A binder at this site on NADH-quinone oxidoreductase subunit C, from a Candidatus Bathyarchaeota archaeon, faces a mixed chemical problem. Nonpolar side chains lie among charged groups and exposed backbone, so covering the greasy surface risks taking water from polar atoms that then need new partners.

Target sequence: MIEVLNSLRDLLGSDLFDFYRDRYGRYYLLTKAERILDVVGLIVKFDGRFIALSANDLGSLGFELIYHFDFSGFGEPHVVSIKVRVSRENPVIKSIVNIVEAANWAEREIMELMGVKFEGHPDPRRLFLPYAWPKEEVA

The starting design is a 76-residue, three-helix minibinder: MSEEQRRRRRDRVAQVYLDQARTAVELIEAGVDPRLYIASYRYIRRRAGLPASPELGRQFRAALAELERLIREALS

Predicted structure:
């Protein structure tokens, strides 16, 4: 793990805005959205496996996308989560699908939920998701 | 892959969605409109069976219930 973390620090330099470990031993870092392909490329080079893409709506501050990777080759599983932010006015980021095919549906789901555009995504069409709250729960 | 390894993997993925639900609650408390999370709530709820650990399952349901409550208040 230390080699992966040091390589991420060296790659990002001053673009690494935050880097911390939670109480469960998972690593989080915050960088520029423009660096996402560089980061994902490095993670894959170290045999990191994509496990999920999540997102938070920050209101007027925009959206935070969180790319979660799993490293199981170091005796016990380690999760590294890459946080990037995009503005509400221009919610665009490069798709990682050409590096990580497994992210295909995850990016489509985030586009549908948040309206984030993934440049270079091979199939950006919306998924069929219910928009309405369940009948018994709608006022 | 062993059964124990499968359960631990399920819990690692489930933890991601639990954290998403908890972050949504924190952002709502900080002033974000709860109605922005209706689709996210439904998406996370579909994964309520994902936790293998009973303790993680309880935490997952509790976080979903809190997020649902906040959304319902905004809709009422």
């Amino acid at each position: 793990m230390i080699e992966v973390l040091n390589s991420l620090r060296d790659l990002l330099g001053s673009d690494l805005f935050d880097f911390y470990r939670d109480r469960y031993g998972r690593y989080y870092l915050l960088t520029k959205a423009e660096r996402i392909l560089d980061v994902v490329g490095l993670i894959v080079k170290f045999d990191g496996r994509f496990i999920a893409l999540s997102a938070n709506d920050l209101g007027s501050l925009g959206f935070e996308l969180i790319y979660h990777f799993d490293f199981s080759g170091f005796g016990e599983p380690h999760v590294v989560s890459i946080k990037v932010r995009v503005s509400r006015e221009n919610p665009v980021i490069k798709s990682i699908v050409n590096i990580v095919e497994a992210a295909n549906w995850a990016e489509r789901e985030i586009m549908e939920l948040m309206g984030v555009k993934f440049e270079g995504h091979p199939d950006p069409r919306r998924l069929f998701l219910p928009y309405a709250w369940p009948k018994e729960e709608v006022a | 892959m062993s059964e124990e390894q499968r359960r631990r993997r399920r819990d690692r993925v489930a933890q991601v969605y639990l954290d998403q639900a908890r972050t949504a609650v924190e952002l709502i408390e900080a002033g974000v409109d709860p109605r922005l999370y209706i689709a996210s709530y439904r998406y996370i709820r579909r994964r309520a069976g994902l936790p293998a650990s009973p303790e993680l399952g309880r935490q997952f349901r509790a976080a979903l219930a809190e997020l649902e409550r906040l959304i319902r208040e905004a809709l009422s």

All structures and outcomes here are computed predictions, with no binding measured. Each mutant is made from, and compared with, the best design so far, called the incumbent.

## Mutant 1

Y37D and I71R weaken predicted binding. Binder Y37, on helix 2, lies against target D57 and hydrogen-bonds to its backbone, while I71, on helix 3, touches target W133. The mutant has no reliable pose, but an aspartate beside D57 could be repelled.

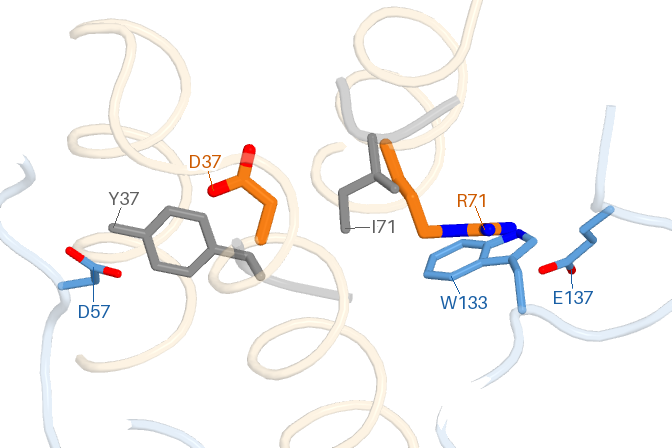
Y37D and I71R overlaid on the earlier pose near target D57, W133 and E137, with old side chains gray, new ones orange and target residues blue. Here and below, any dashes link polar atoms that lie close in one sampled model; some don't hold up in repeat predictions, and the text doesn't count them.

## Mutant 2

With R9Y, T23H and V32I, predicted binding is weaker. On binder helix 1, R9 rests against target R49 despite their like charges, and T23 meets target N56; the binder's loop residue V32 only grazes the target. The mutant cannot be placed with confidence, leaving the cause open.

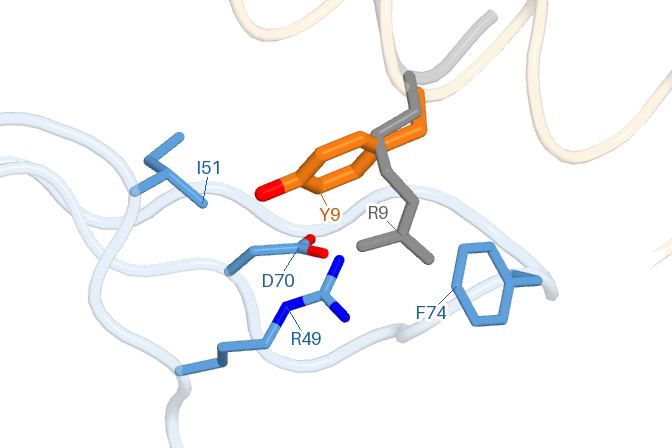
R9Y near target R49, I51, D70 and F74.

## Mutant 3

R9V, T23H and Y43R also give weaker predicted binding. Besides changing the same helix 1 positions, this replaces binder Y43 on helix 2, which hydrogen-bonds to target E109 and touches L113. The new contacts are uncertain. T23H, shared with mutant 2, is an unproven suspect.

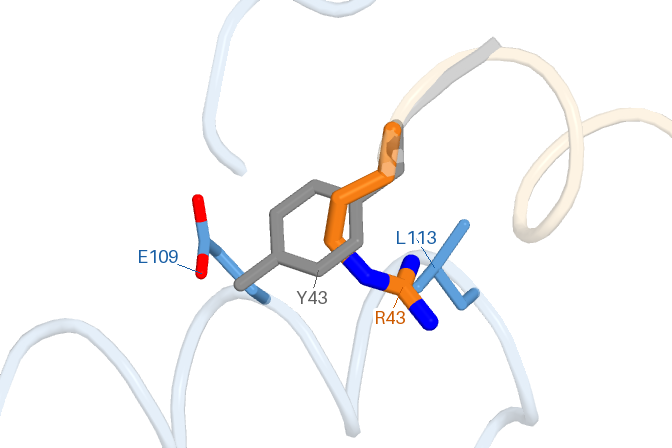
Y43R overlaid on the earlier pose beside target E109 and L113.

## Mutant 4

V16I and Y43R make predicted binding stronger. On helix 1, binder I16 keeps valine's contact with target H68 and also reaches I51 and A52. Binder R43 forms a salt bridge with target E109, hydrogen-bonds to the L53 backbone and lies along I110 and L113.

Isoleucine plausibly fills more nonpolar space, while arginine offers both a long stem for packing and a charged tip. Neither can be credited alone, and both carry forward in the new incumbent.

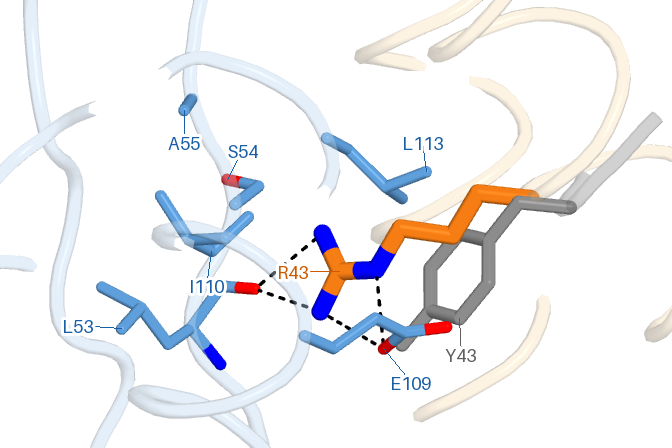
Y43R among target L53, E109, I110 and L113.

## Mutant 5

After V13A and L36Y, predicted binding is far weaker. Binder V13, on helix 1, only brushes target I51, whereas L36, on helix 2, sits against target D57. Tyrosine may be too bulky there, though no dependable pose supports that guess.

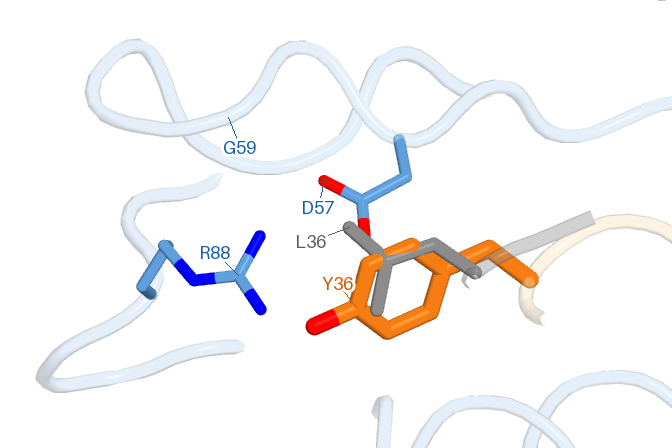
L36Y near target D57, G59 and R88.

## Mutant 6

Q15A, L27I and A39L weaken predicted binding sharply. On binder helix 1, Q15 skims target R26 and L27 meets target N56 and L58; on helix 2, A39 nestles against target L113. The mutant's placement is unresolved, but leucine could crowd a space that fits alanine.

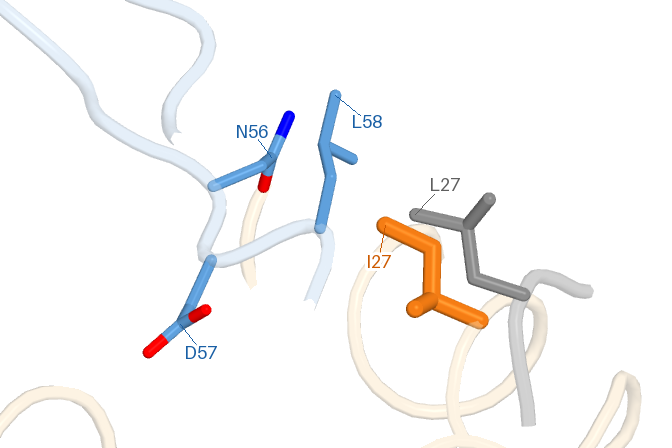
L27I beside target N56, D57 and L58.

## Mutant 7

R9D, R12K and L36Y yield much weaker predicted binding and no trustworthy pose. Aspartate should complement target R49, but any benefit may be outweighed by shortening binder R12, the helix 1 salt-bridge partner of target D70, or by the recurring L36Y.

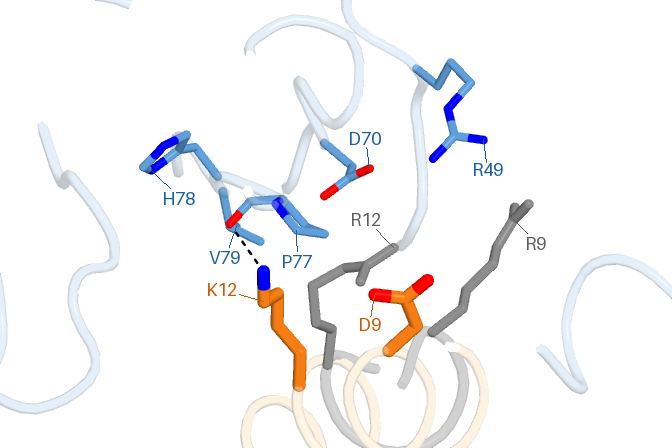
R12K and R9D near target R49, D70 and P77.

## Mutant 8

With L27V, Y37R and R47Y, predicted binding is far weaker. Binder R47, on helix 2, makes a salt bridge to target E109 that tyrosine cannot reproduce. The other mutations alter side chains facing target N56 to L58. The pose is uncertain, and either region could be responsible.

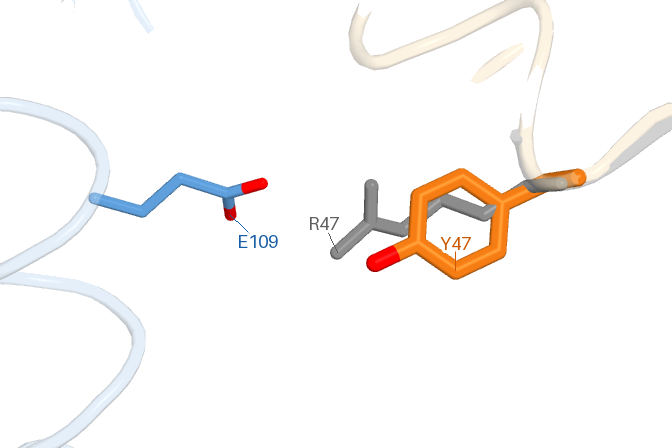
R47Y overlaid on the earlier pose beside target E109.

## Mutant 9

R9Y and R47L greatly weaken predicted binding. No firm pose emerges, but losing the binder's R47 bridge to target E109 may cost more than easing repulsion at target R49 returns. Binder R9 may also be useful for its packing.

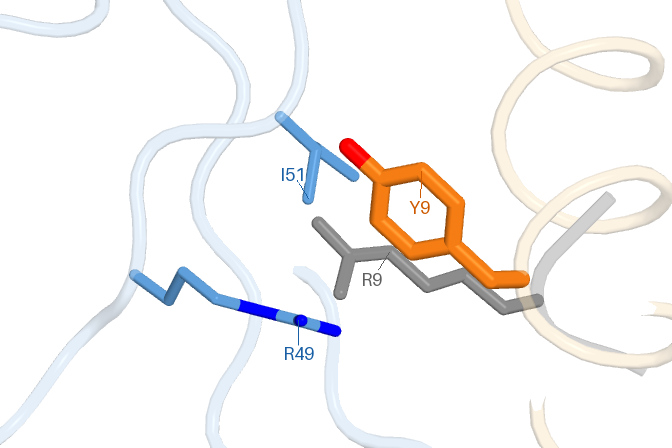
R9Y beside target R49 and I51.

## Mutant 10

R9W and L27Q leave predicted binding much weaker. Tryptophan puts a rigid ring where arginine lay against target R49, and glutamine makes the partner of target L58 polar. Without a credible placement, neither explanation can be checked.

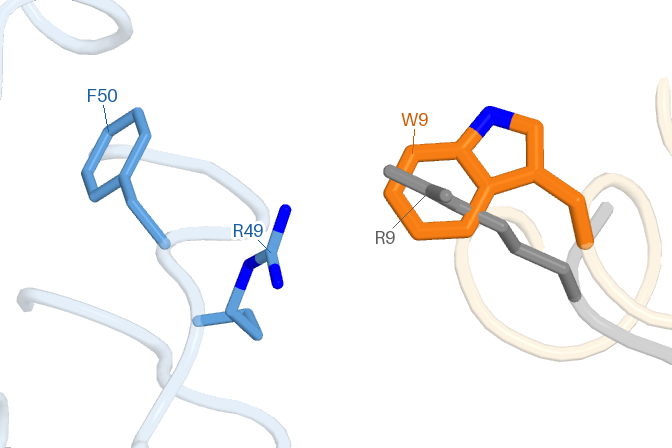
R9W beside target R49 and F50.

## Mutant 11

For I16V and R47L, predicted binding is far weaker, with the pose again unsettled. Returning to valine presumably gives up the reach to target I51 and A52, while leucine cannot pair with the charge of target E109.

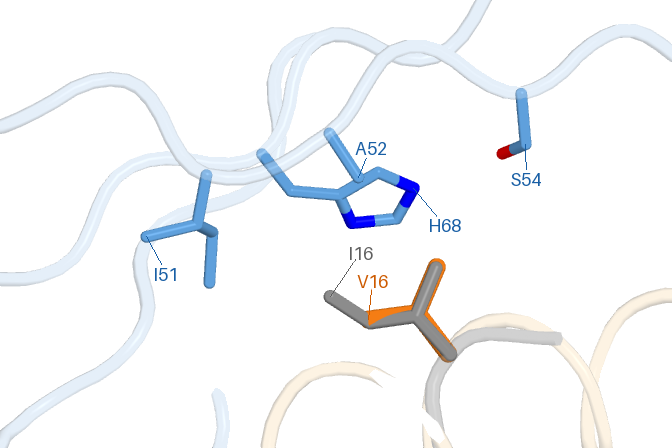
I16V overlaid on the earlier pose near target I51, A52 and H68.

## Mutant 12

I16L, Y37F and R43F produce much weaker predicted binding. The phenylalanines cannot donate the old hydrogen bonds to the target backbone at D57 and L53, or bridge to E109, and leucine changes the shape facing target H68. These are plausible causes only, since the mutant docks ambiguously.

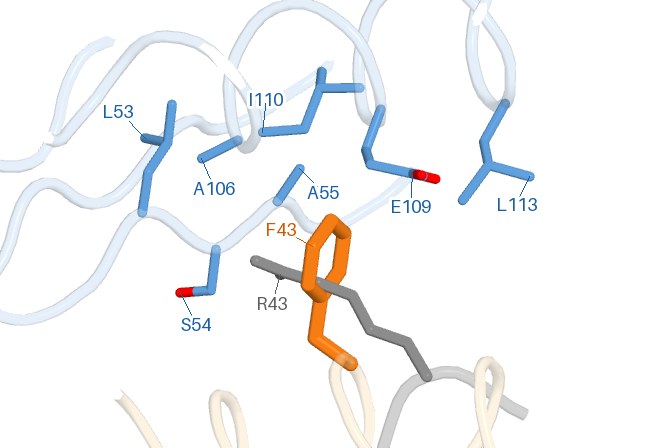
R43F among target L53, E109, I110 and L113.

## Mutant 13

R9I, Q20L and Y37A weaken predicted binding by a wide margin. Binder Q20, on helix 1, and Y37 hydrogen-bond to the target backbone at A55 and D57 respectively. Their nonpolar replacements cannot, which may explain why no convincing pose remains.

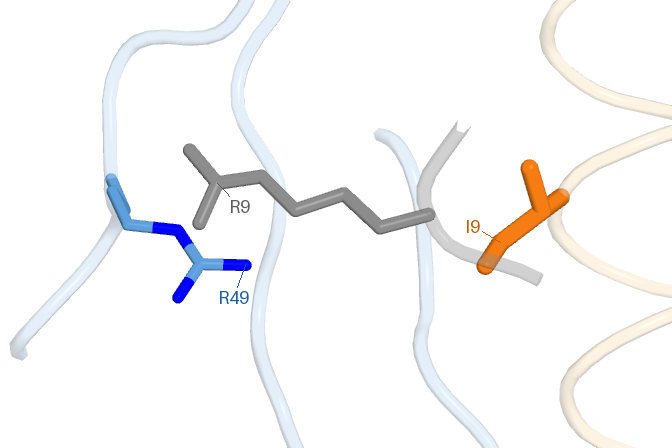
R9I overlaid on the earlier pose beside target R49.

## Mutant 14

With V13A, Y17F and V32G, predicted binding is far stronger. All three original side chains make only glancing contact. The pose now shifts: on binder helix 1, A13 meets target E137 and F17 packs against target A52 and E137, while the binder's G32 has no lasting contact.

Elsewhere, binder Q20 trades packing at target S54 for a hydrogen bond to N56. Binder R12 and L36 gain packing against target D70 and G59 respectively, and binder L27 leaves target N56 and L58. Trimming marginal side chains may let the helices seat better, though no single mutation can take the credit. The presence of V13A here makes L36Y the likelier problem in mutant 5. All three mutations join the incumbent.

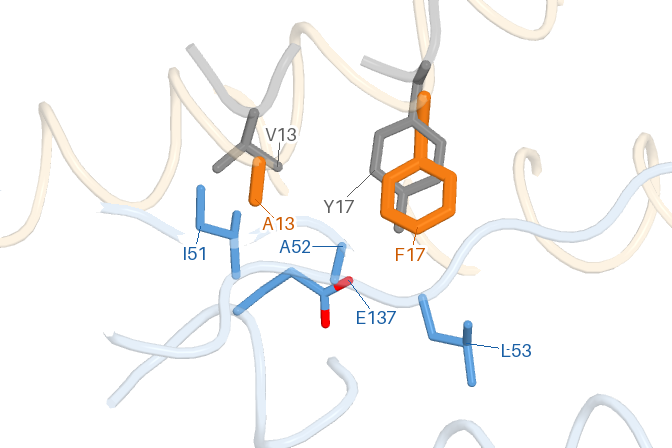
Y17F and V13A near target I51, A52, L53 and E137.

## Mutant 15

A13Q and R43L make predicted binding much weaker. Binder L43 still packs against target E109, I110 and L113 but loses the salt bridge and backbone hydrogen bond, suggesting that packing alone is insufficient. Binder Q13 exchanges contact with target E137 for a hydrogen bond to the I51 backbone, and its bulk may help shift the pose. Binder R47 and L50 also lose target E137.

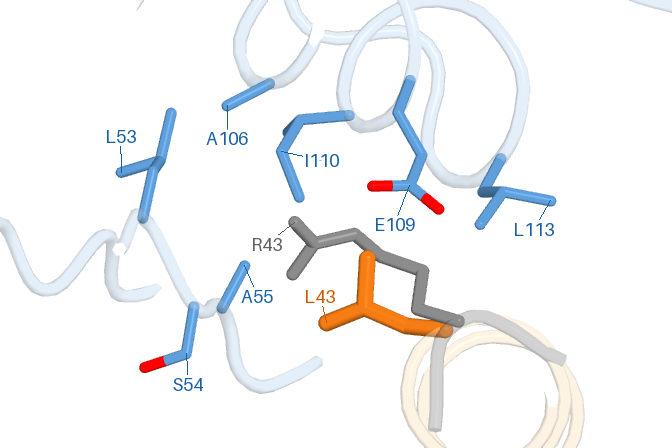
R43L among target L53, S54, E109, I110 and L113.

## Mutant 16

R12V and L50A give far weaker predicted binding. Binder V12 touches target P77 but forfeits the salt bridge to D70. In the binder loop after helix 2, alanine loses the packing of L50 against target W133 and E137. Either loss could drive the accompanying shift, which separates binder R47 from target E137.

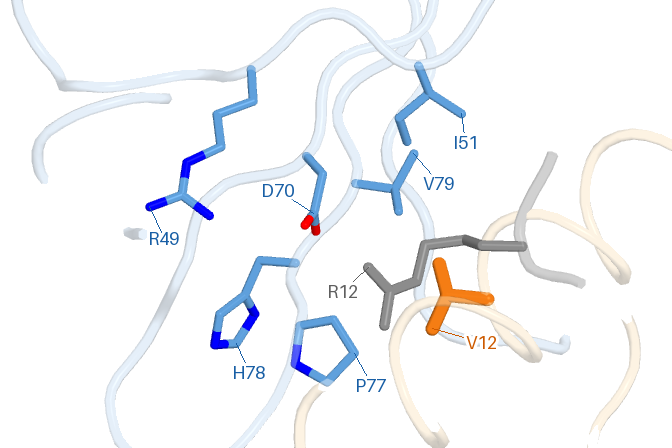
R12V near target R49, D70 and P77.

## Mutant 17

With R10N and L50W, predicted binding is much weaker. Binder R10, on helix 1, only grazes target E137, and neither new side chain holds a steady contact. Tryptophan may be too large for leucine's place against target W133. As the pose moves, binder R9, R42 and R47 lose contacts with target R49, L113 and E137 respectively.

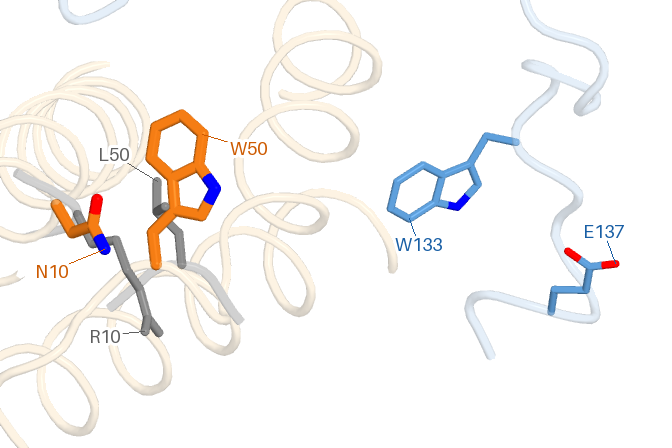
L50W and R10N near target W133 and E137.

## What the predictions favor

The best design is mutant 14, which carries V13A, V16I, Y17F, V32G and Y43R. Its modelled interface is confident, and its predicted binding is far stronger than that of the starting design.

Final sequence: MSEEQRRRRRDRAAQIFLDQARTAVELIEAGGDPRLYIASYRRIRRRAGLPASPELGRQFRAALAELERLIREALS

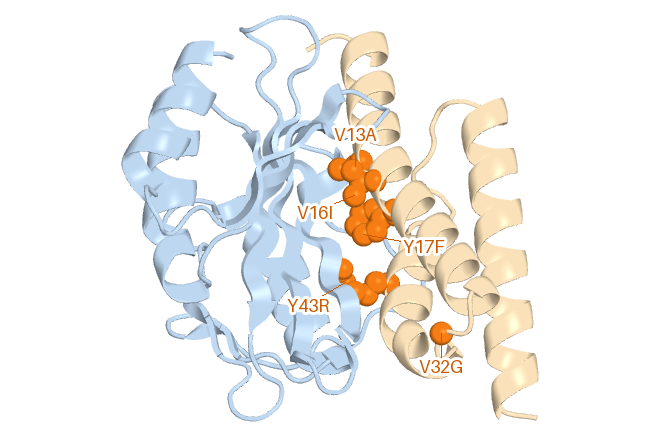
The final complex, with the target pale blue, the binder pale orange and side chains that differ from the start as orange spheres.

On binder helix 2, the predictions favor arginines facing the target's acids. Binder R43, R46 and R47 all pair with target E109; R43 also bonds to the target's L53 backbone, and R47 reaches target E136 and E137. Nearby, the favored design keeps a small A39 against target L113 and M114, and a medium-sized L50 against target W133.

On binder helix 1, they favor a small residue at 13 beside nonpolar I16 and F17, which cover target I51, H68 and A52. Binder R12 and D19 supply opposite charges to target D70 and R26, while binder Q20, joined by S40 from helix 2, hydrogen-bonds to the target's A55 backbone.

The predictions disfavor mutants that remove the charge at binder positions 12, 43 or 47, enlarge 36, 39 or 50, or replace Y37 or even the apparently mismatched R9. Because every mutation comes with others, these warnings apply most firmly to the combinations tried.